# Designing a nanobody against cyanobacterial PsbQ

The target was photosystem II protein PsbQ from Cyanophyceae.

Target sequence: MLRVPGVVADLTTSLTVEEKVAFRRQSIRVMKEQFELATVAAKAQDYAIARDNFFVPGRRIWFMFGGTIKRQSPTLYEPLQSRLNRINTSLGQSRPQQNALMSDLQEVNRLMQQAVTTSDANL

Starting nanobody (both chains numbered sequentially): QVQLVESGGGLVQAGGSLRLSCAASGYTSSIFYMGWYRQAPGKERELVAGIYIIVGFTYYADSVKGRFTISRDNAKNTVYLQMNSLKPEDTAVYYCAAQGLRSTSLGYWGQGTQVTVSS

Co-folded model of the target and the binder:
Amino acid sequence: MLRVPGVVADLTTSLTVEEKVAFRRQSIRVMKEQFELATVAAKAQDYAIARDNFFVPGRRIWFMFGGTIKRQSPTLYEPLQSRLNRINTSLGQSRPQQNALMSDLQEVNRLMQQAVTTSDANL
Amino acid sequence: QVQLVESGGGLVQAGGSLRLSCAASGYTSSIFYMGWYRQAPGKERELVAGIYIIVGFTYYADSVKGRFTISRDNAKNTVYLQMNSLKPEDTAVYYCAAQGLRSTSLGYWGQGTQVTVSS
């Protein structure tokens, strides 16, 4: 198959199964860590820093691995997706509603502990 | 919106070393992944090494494992490829490429730098 610049879209196609598993596990652990940092920043109402720590894991990493979470733990996926969508909308505003944002972030942090456990336990 | 400039290529004898640099400029906070690719005459462009910036995950093609190292200098928005124990088979044009936060494809490419390894 001829590959052209910009069409090497599956950056993981060169990874072995073991490397794909390692990449997923590390990505989900970093996602949890970044959400924790976003939560600390949001608690201090530092929304610029909260956005800096939320948008990569909440959008890009979730795009890559949300489907795997859905397959491995369907009951975890739906509440995570719902809360991530609300947080994404809230942090996109110039003045987020603090109480709602904190409630959503705290629930994501709780669910992400389970997501890391599930990811680490599976191939 | 993101420009990539490679440097550090040249002619080197087999067994030697080179260090390639890829300097990113423009809207660099949007970069999620940077990687090195190479294309020898008559061959397809292939992955050499890559780094996922936020995740901190690196990977290498089997043909370069143990000989090449990808690294990043956050302060300079620069990714490096240290190439040791070079072989004539490493002769190629080396390209830096990047993927932004919102794309699943490599949208940004440098112009390439020639590496020639003589026996």
């Amino acid at each position: 198959m001829l590959r052209v610049p910009g069409v090497v879209a599956d950056l993981t196609t060169s990874l072995t199964v073991e490397e794909k598993v390692a990449f997923r596990r590390q990505s989900i652990r970093v996602m949890k860590e970044q959400f924790e940092l976003a939560t600390v920043a949001a608690k201090a109402q530092d929304y610029a820093i909260a956005r800096d720590n939320f948008f990569v894991p909440g959008r890009r990493i979730w795009f890559m691995f949300g489907g795997t979470i859905k397959r491995q733990s369907p009951t975890l996926y739906e509440p995570l997706q719902s809360r991530l969508n609300r947080i994404n909308t809230s942090l996109g505003q110039s003045r987020p509603q603090q109480n709602a944002l904190m409630s959503d972030l705290q629930e994501v942090n709780r669910l992400m502990q389970q997501a890391v456990t599930t990811s680490d336990a599976n191939l | 919106q993101v420009q990539l400039v490679e440097s550090g290529g040249g002619l080197v004898q087999a067994g030697g070393s080179l260090r390639l640099s890829c300097a990113a400029s423009g809207y660099t906070s949007s970069i999620f992944y940077m990687g090195w690719y190479r294309q020898a005459p008559g061959k397809e462009r292939e992955l050499v090494a890559g780094i996922y910036i936020i995740v901190g995950f690196t990977y290498y093609a089997d043909s370069v494992k143990g000989r090449f190292t990808i690294s990043r200098d956050n302060a300079k928005n620069t990714v490096y490829l240290q190439m040791n124990s070079l072989k004539p088979e490493d002769t190629a044009v080396y390209y830096c490429a990047a993927q932004g936060l919102r794309s699943t494809s490599l949208g940004y490419w440098g112009q390439g730098t020639q590496v020639t390894v003589s026996s």

All structures and binding effects described here came from computational prediction, not from measurement.

## The CDR2 region and CDR3 position 104

Tyr59Ile, in the nanobody's CDR2, was predicted to leave binding about the same. Like the tyrosine, isoleucine lay against target Leu15, and it also reached Glu19. The pose shifted, however, and binder Lys65 lost its salt bridge to that glutamate. Gains and losses may have cancelled, and the starting design remained the running best.

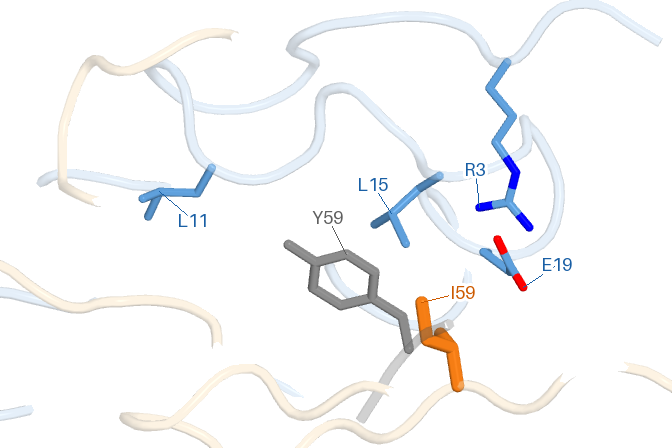
Tyr59Ile near target Leu11, Leu15 and Glu19, with the old side chain in gray, the new one in orange and target residues in blue. Dashes in these pictures mark polar contacts in a single prediction; the description keeps to bonds found in a majority of the models.

Tyr52Lys with Gly56Glu, both in CDR2, made a much poorer predicted binder, with no reliable pose. Tyr52 had rested on target Leu11 and Phe23, while Gly56 had no consistent partner. A lysine charge plausibly suited that hydrophobic patch badly, although the glutamate could also have contributed.

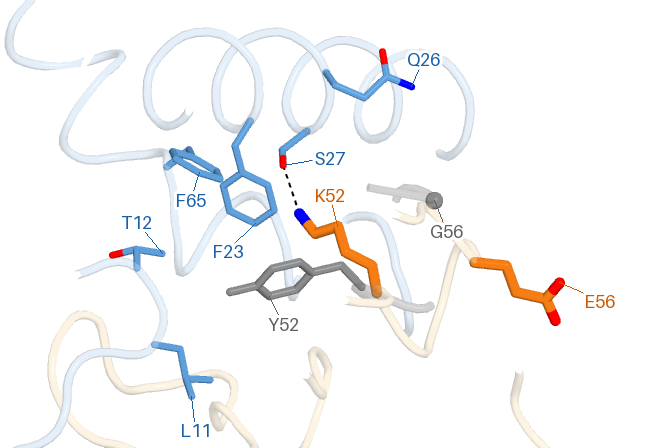
Tyr52Lys and Gly56Glu, with target Leu11, Phe23, Gln26 and Ser27.

Thr104Arg, in CDR3, left expected affinity essentially unchanged and was not kept. The threonine had contacted target Phe63, whereas the arginine only grazed Ala9 and Asp10 in a shifted pose. The Phe63 contact therefore seemed dispensable.

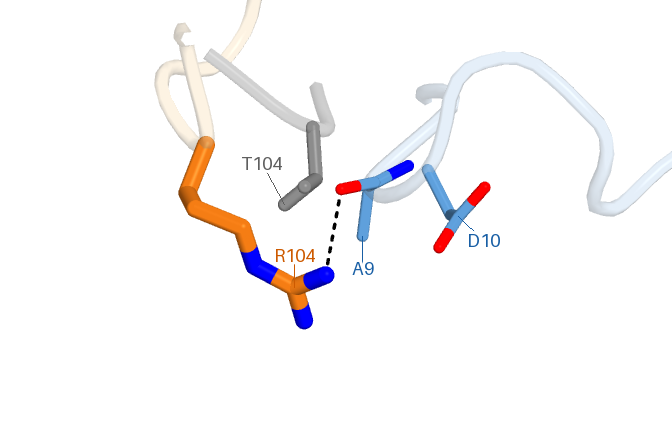
Thr104Arg beside target Ala9 and Asp10, with the old binder overlaid on the new pose.

Gly56Arg, in CDR2, was predicted to boost binding. Where glycine had offered no side chain, arginine formed a salt bridge with target Glu33. That charge pair was the likely source of the gain, and Glu33 might also have repelled the glutamate tried here earlier. This variant became the running best.

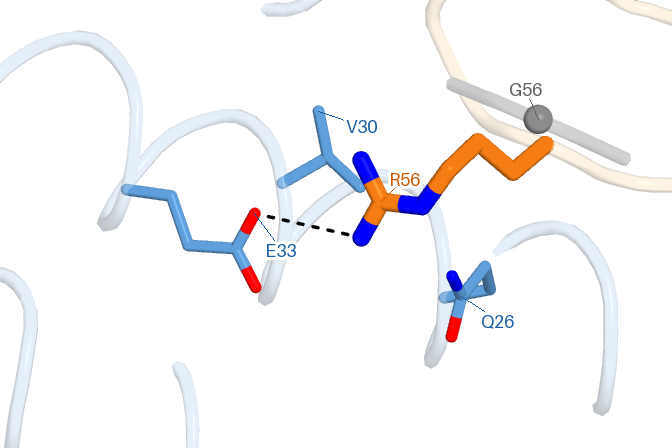
Gly56Arg with target Gln26, Val30 and Glu33.

## Hydrophobic contacts across the three loops

Combining Tyr33Asn (CDR1), Phe57Ala (CDR2) and Leu101Ile (CDR3) was expected to reduce affinity sharply. Binder position 33 lost its contact with target Leu11, and position 57 no longer covered Ala22 and Phe23. The nanobody docked differently, with Ile101 on target Leu15, Glu19 and Phe23, whereas Leu101 had met Val56 and Arg60. Removing two aromatic rings may have undermined the original pose.

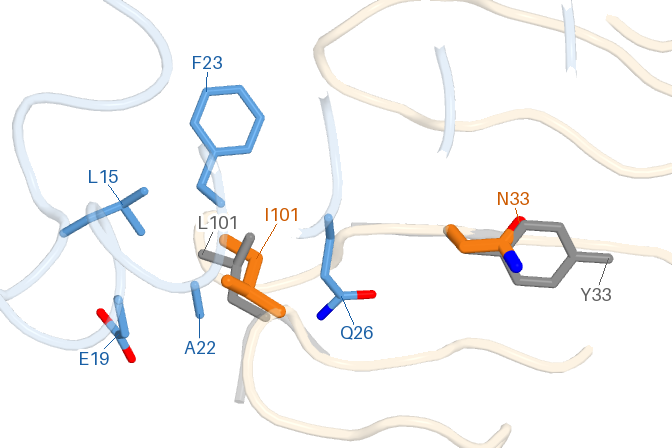
Leu101Ile and Tyr33Asn, with target Leu15, Glu19, Phe23 and Gln26 and the old binder overlaid on the new pose.

A variant carrying Tyr33Met, Ile54Arg and Leu106Thr, one in each loop, was a far poorer predicted binder. No dependable complex emerged. Tyr33 had leaned on target Leu11, while Ile54 and Leu106 had only brushed Val30 and Val7. Adding charge and polarity beside these valines may have been costly, but the mutations could not be separated.

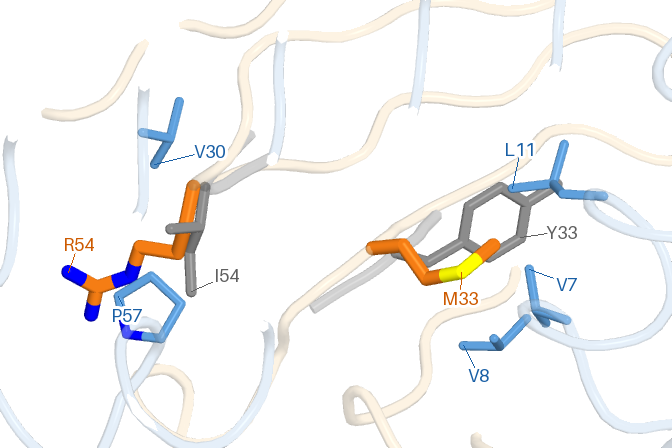
Tyr33Met and Ile54Arg, with target Val7, Leu11 and Val30.

Ile54Val and Val55Ser in CDR2, with Ser103Ile in CDR3, were predicted to diminish binding greatly. Again the pose was uncertain. Binder Val55 had nestled against target Phe23, Ser27 and Ile61, with a backbone hydrogen bond to Gln26. A small polar serine would fill that site poorly, making it a reasonable suspect, though Ile54's light contact with target Val30 and Ser103's backbone bond to Arg60 were also at stake.

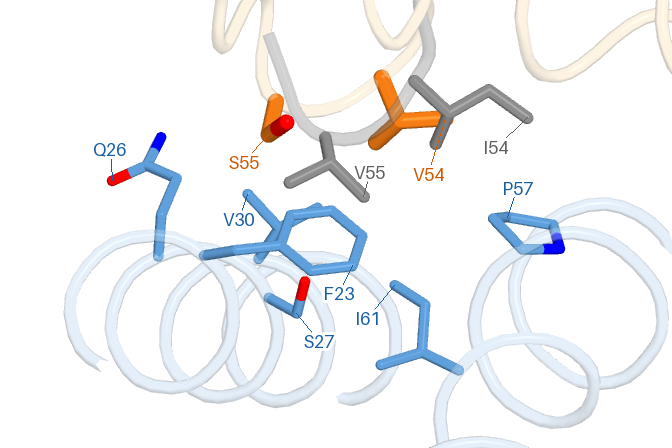
Val55Ser and Ile54Val near target Phe23, Gln26, Ser27 and Ile61, with the variant overlaid on the earlier pose.

Leu101Arg alone was expected to reduce affinity. The leucine had touched target Val56 and made a backbone hydrogen bond to Arg60. Arginine lost both as the pose shifted, and only skimmed Arg60, perhaps because the two positive charges repelled each other.

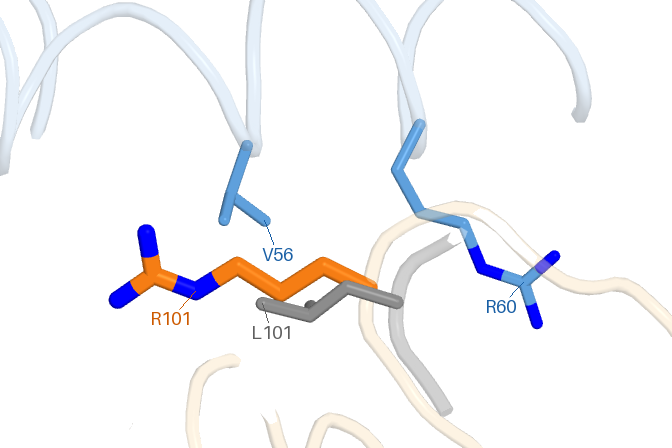
Leu101Arg with target Val56 and Arg60.

Phe57Trp with Leu106Ile gave a much poorer predicted binder. The tryptophan kept target Phe23 and exchanged Ala22 for Leu15 and Glu19. Ile106 sat more closely on target Val7, and binder Thr104 gained contact with Phe63. These contacts did not explain the drop, and Gly56Arg remained the only mutation carried forward.

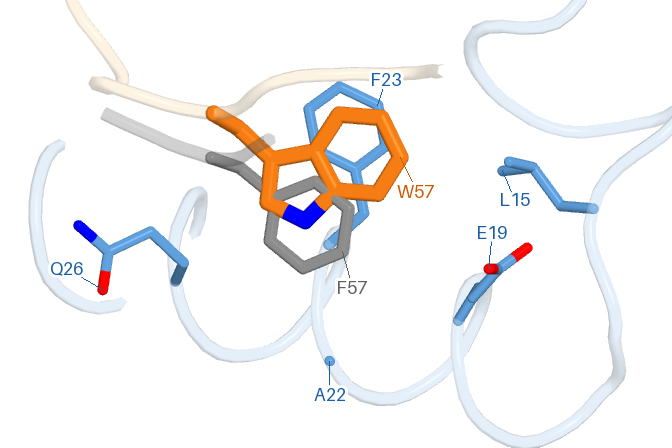
Phe57Trp with target Leu15, Glu19, Ala22 and Phe23.

## Around target Arg60 and Phe23

Ser103Thr, in CDR3, made no appreciable difference to predicted binding and was not retained. Serine's backbone hydrogen bond to target Arg60 gave way to a glancing contact, suggesting that this bond contributed little.

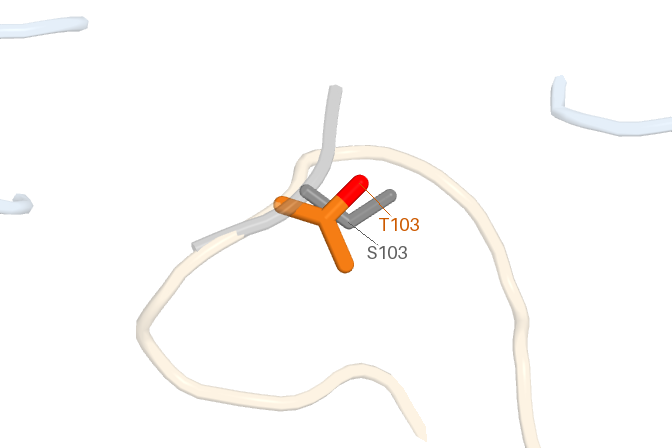
Ser103Thr, with no target residue close enough to be drawn.

Phe57Ile together with Leu101Arg was predicted to diminish binding severely. No convincing pose was found. Leu101Arg had already been unfavorable alone, but the pair fared worse. This suggested that isoleucine was a poor substitute for the flat ring lying on target Ala22 and Phe23.

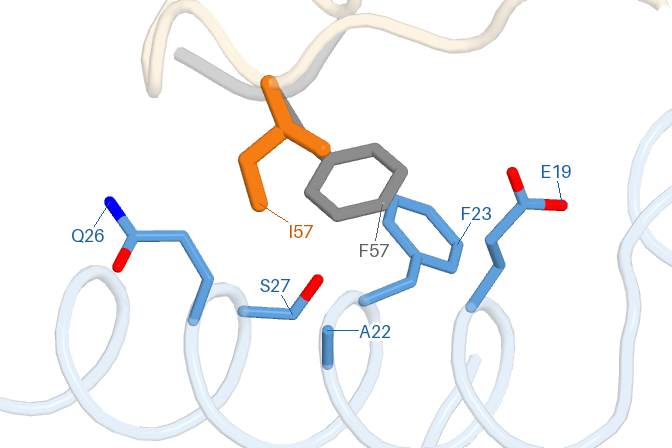
Phe57Ile near target Glu19, Ala22 and Phe23, with the variant overlaid on the earlier pose.

Phe32Ile in CDR1, with Gly100Asp and Leu101Asp in CDR3, yielded a poorer predicted binder. Asp101 formed a salt bridge with target Arg60 but gave up Val56, and Asp100 found no steady partner. Ile32 lost the phenylalanine's contacts with target Arg60 and Met64, and binder Gln99 lost its hydrogen bond to Arg60 in the shifted pose. The new charge pair apparently could not offset these losses.

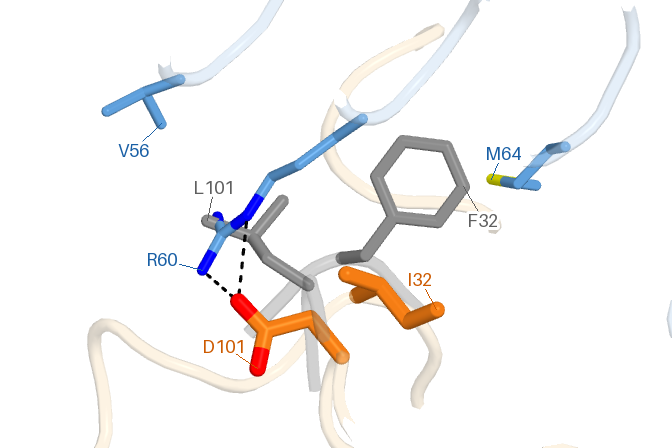
Leu101Asp and Phe32Ile, with target Val56, Arg60 and Met64.

With Ser103Gln, expected affinity stayed about level, and the running best was unchanged. Glutamine made only marginal contact with target Arg60, while the backbone of binder Gly100 picked up a hydrogen bond to it. The loop seemed able to engage this arginine in more than one way.

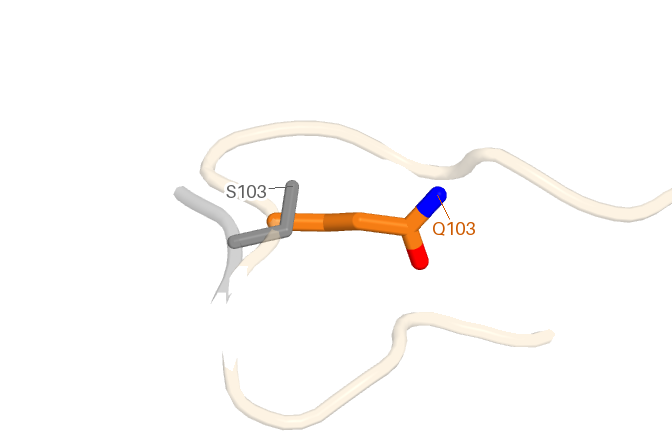
Ser103Gln, with no target residue near enough to appear.

## The patch around target Val7, Val8 and Leu11

Phe32Met, Tyr33Arg and Tyr52Trp together were expected to reduce affinity substantially. Met32 kept target Met64 but lost Arg60, and Arg33 barely reached Leu11 and Ser14. Trp52 retained target Leu11 and Phe23 and added Met64. The pose shifted, and binder Gln99 and Leu101 both lost their hydrogen bonds to Arg60. Extra bulk and charge on the hydrophobic patch may have displaced CDR3.

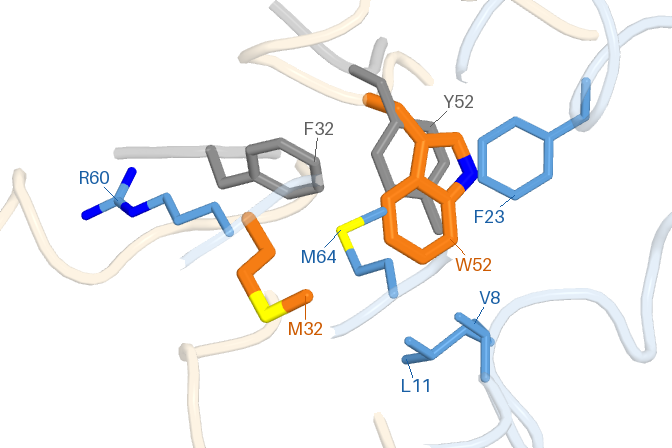
Phe32Met and Tyr52Trp, with target Leu11, Phe23, Arg60 and Met64.

Tyr52Phe, Gln99Glu and Ser103Asp together were predicted to boost binding. In a shifted pose, Phe52 kept target Leu11 and Phe23 and added Val8, a setting suited to a ring without a hydroxyl. Gln99 had hydrogen-bonded to target Arg60. Glu99 instead formed a salt bridge with it, while lying against Val7 and Val8 and hydrogen-bonding to their backbone. Asp103 had no lasting contact. The contacts pointed to positions 52 and 99, though neither mutation was tested alone. All three passed into the new running best.

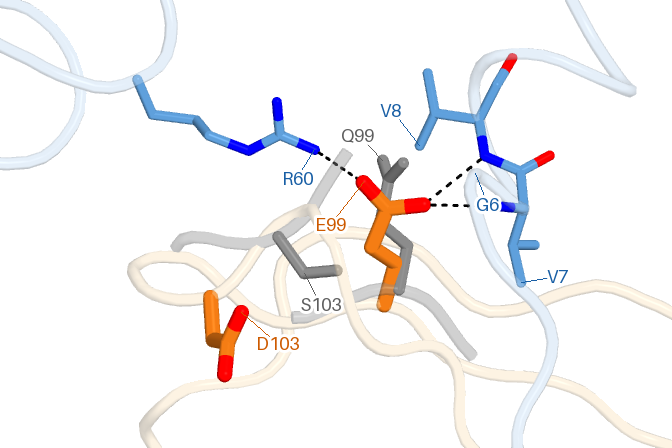
Gln99Glu and Ser103Asp, with target Gly6, Val7, Val8 and Arg60.

Tyr33Val with Leu101Gln was expected to enhance affinity greatly. Valine kept the tyrosine's contacts with target Val7 and Val8 but let go of Leu11, and glutamine touched target Val56 as leucine had. Elsewhere, binder Phe32 gained target Val8 and Val56, and framework Tyr37 reached target Asp10. The smaller residue at 33 may have let the surfaces settle closer, though the credit belonged to the pair. Both mutations were kept.

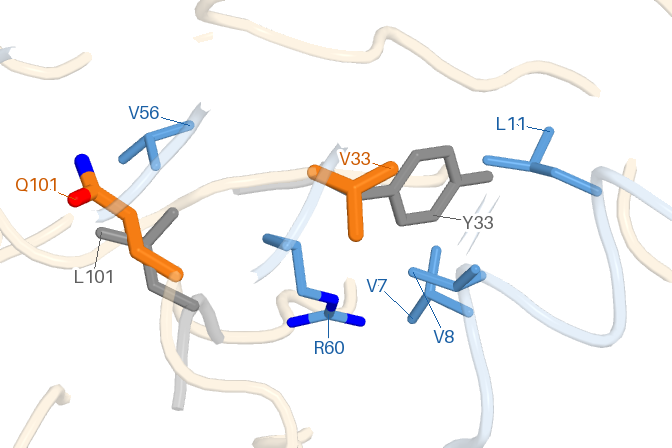
Tyr33Val and Leu101Gln, with target Val7, Val8, Leu11, Val56 and Arg60.

## What PsbQ wants from a binder

The best design overall carried Tyr33Val, Tyr52Phe, Gly56Arg, Gln99Glu, Leu101Gln and Ser103Asp. It was a far better predicted binder than the start, with a confidently modelled interface.

Final sequence: QVQLVESGGGLVQAGGSLRLSCAASGYTSSIFVMGWYRQAPGKERELVAGIFIIVRFTYYADSVKGRFTISRDNAKNTVYLQMNSLKPEDTAVYYCAAEGQRDTSLGYWGQGTQVTVSS

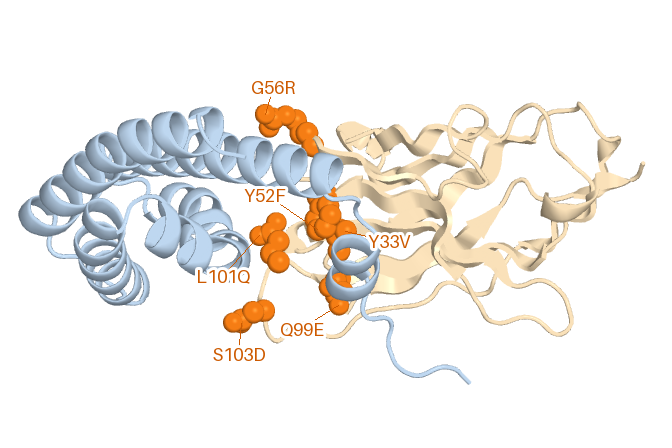
The final complex, with the target in pale blue, the binder in pale orange and side chains that differ from the start as orange spheres.

The predictions favored a hydrophobic core of phenylalanines at binder positions 32, 52 and 57 and valines at 33 and 55. These covered target Val7, Val8, Leu11, Phe23, Ile61 and Met64, with framework Tyr37 and Leu47 adding contacts at target Asp10 and Leu11.

Around that core, they favored charges with a matching partner: binder Arg56 with target Glu33, and binder Glu99 with target Arg60 and the backbone of Val7 and Val8. Position 101 did best with an uncharged side chain that reached target Val56. Positions 59 and 104 each tolerated the substitution tried, and 103 accepted several polar residues.

The predictions argued against arginine at binder position 101, beside target Arg60. Charged or small polar residues in the core, tryptophan at 52 or 57, and loss of the ring at 32 or 57 also looked worth avoiding, although those mutations were only tested in combinations.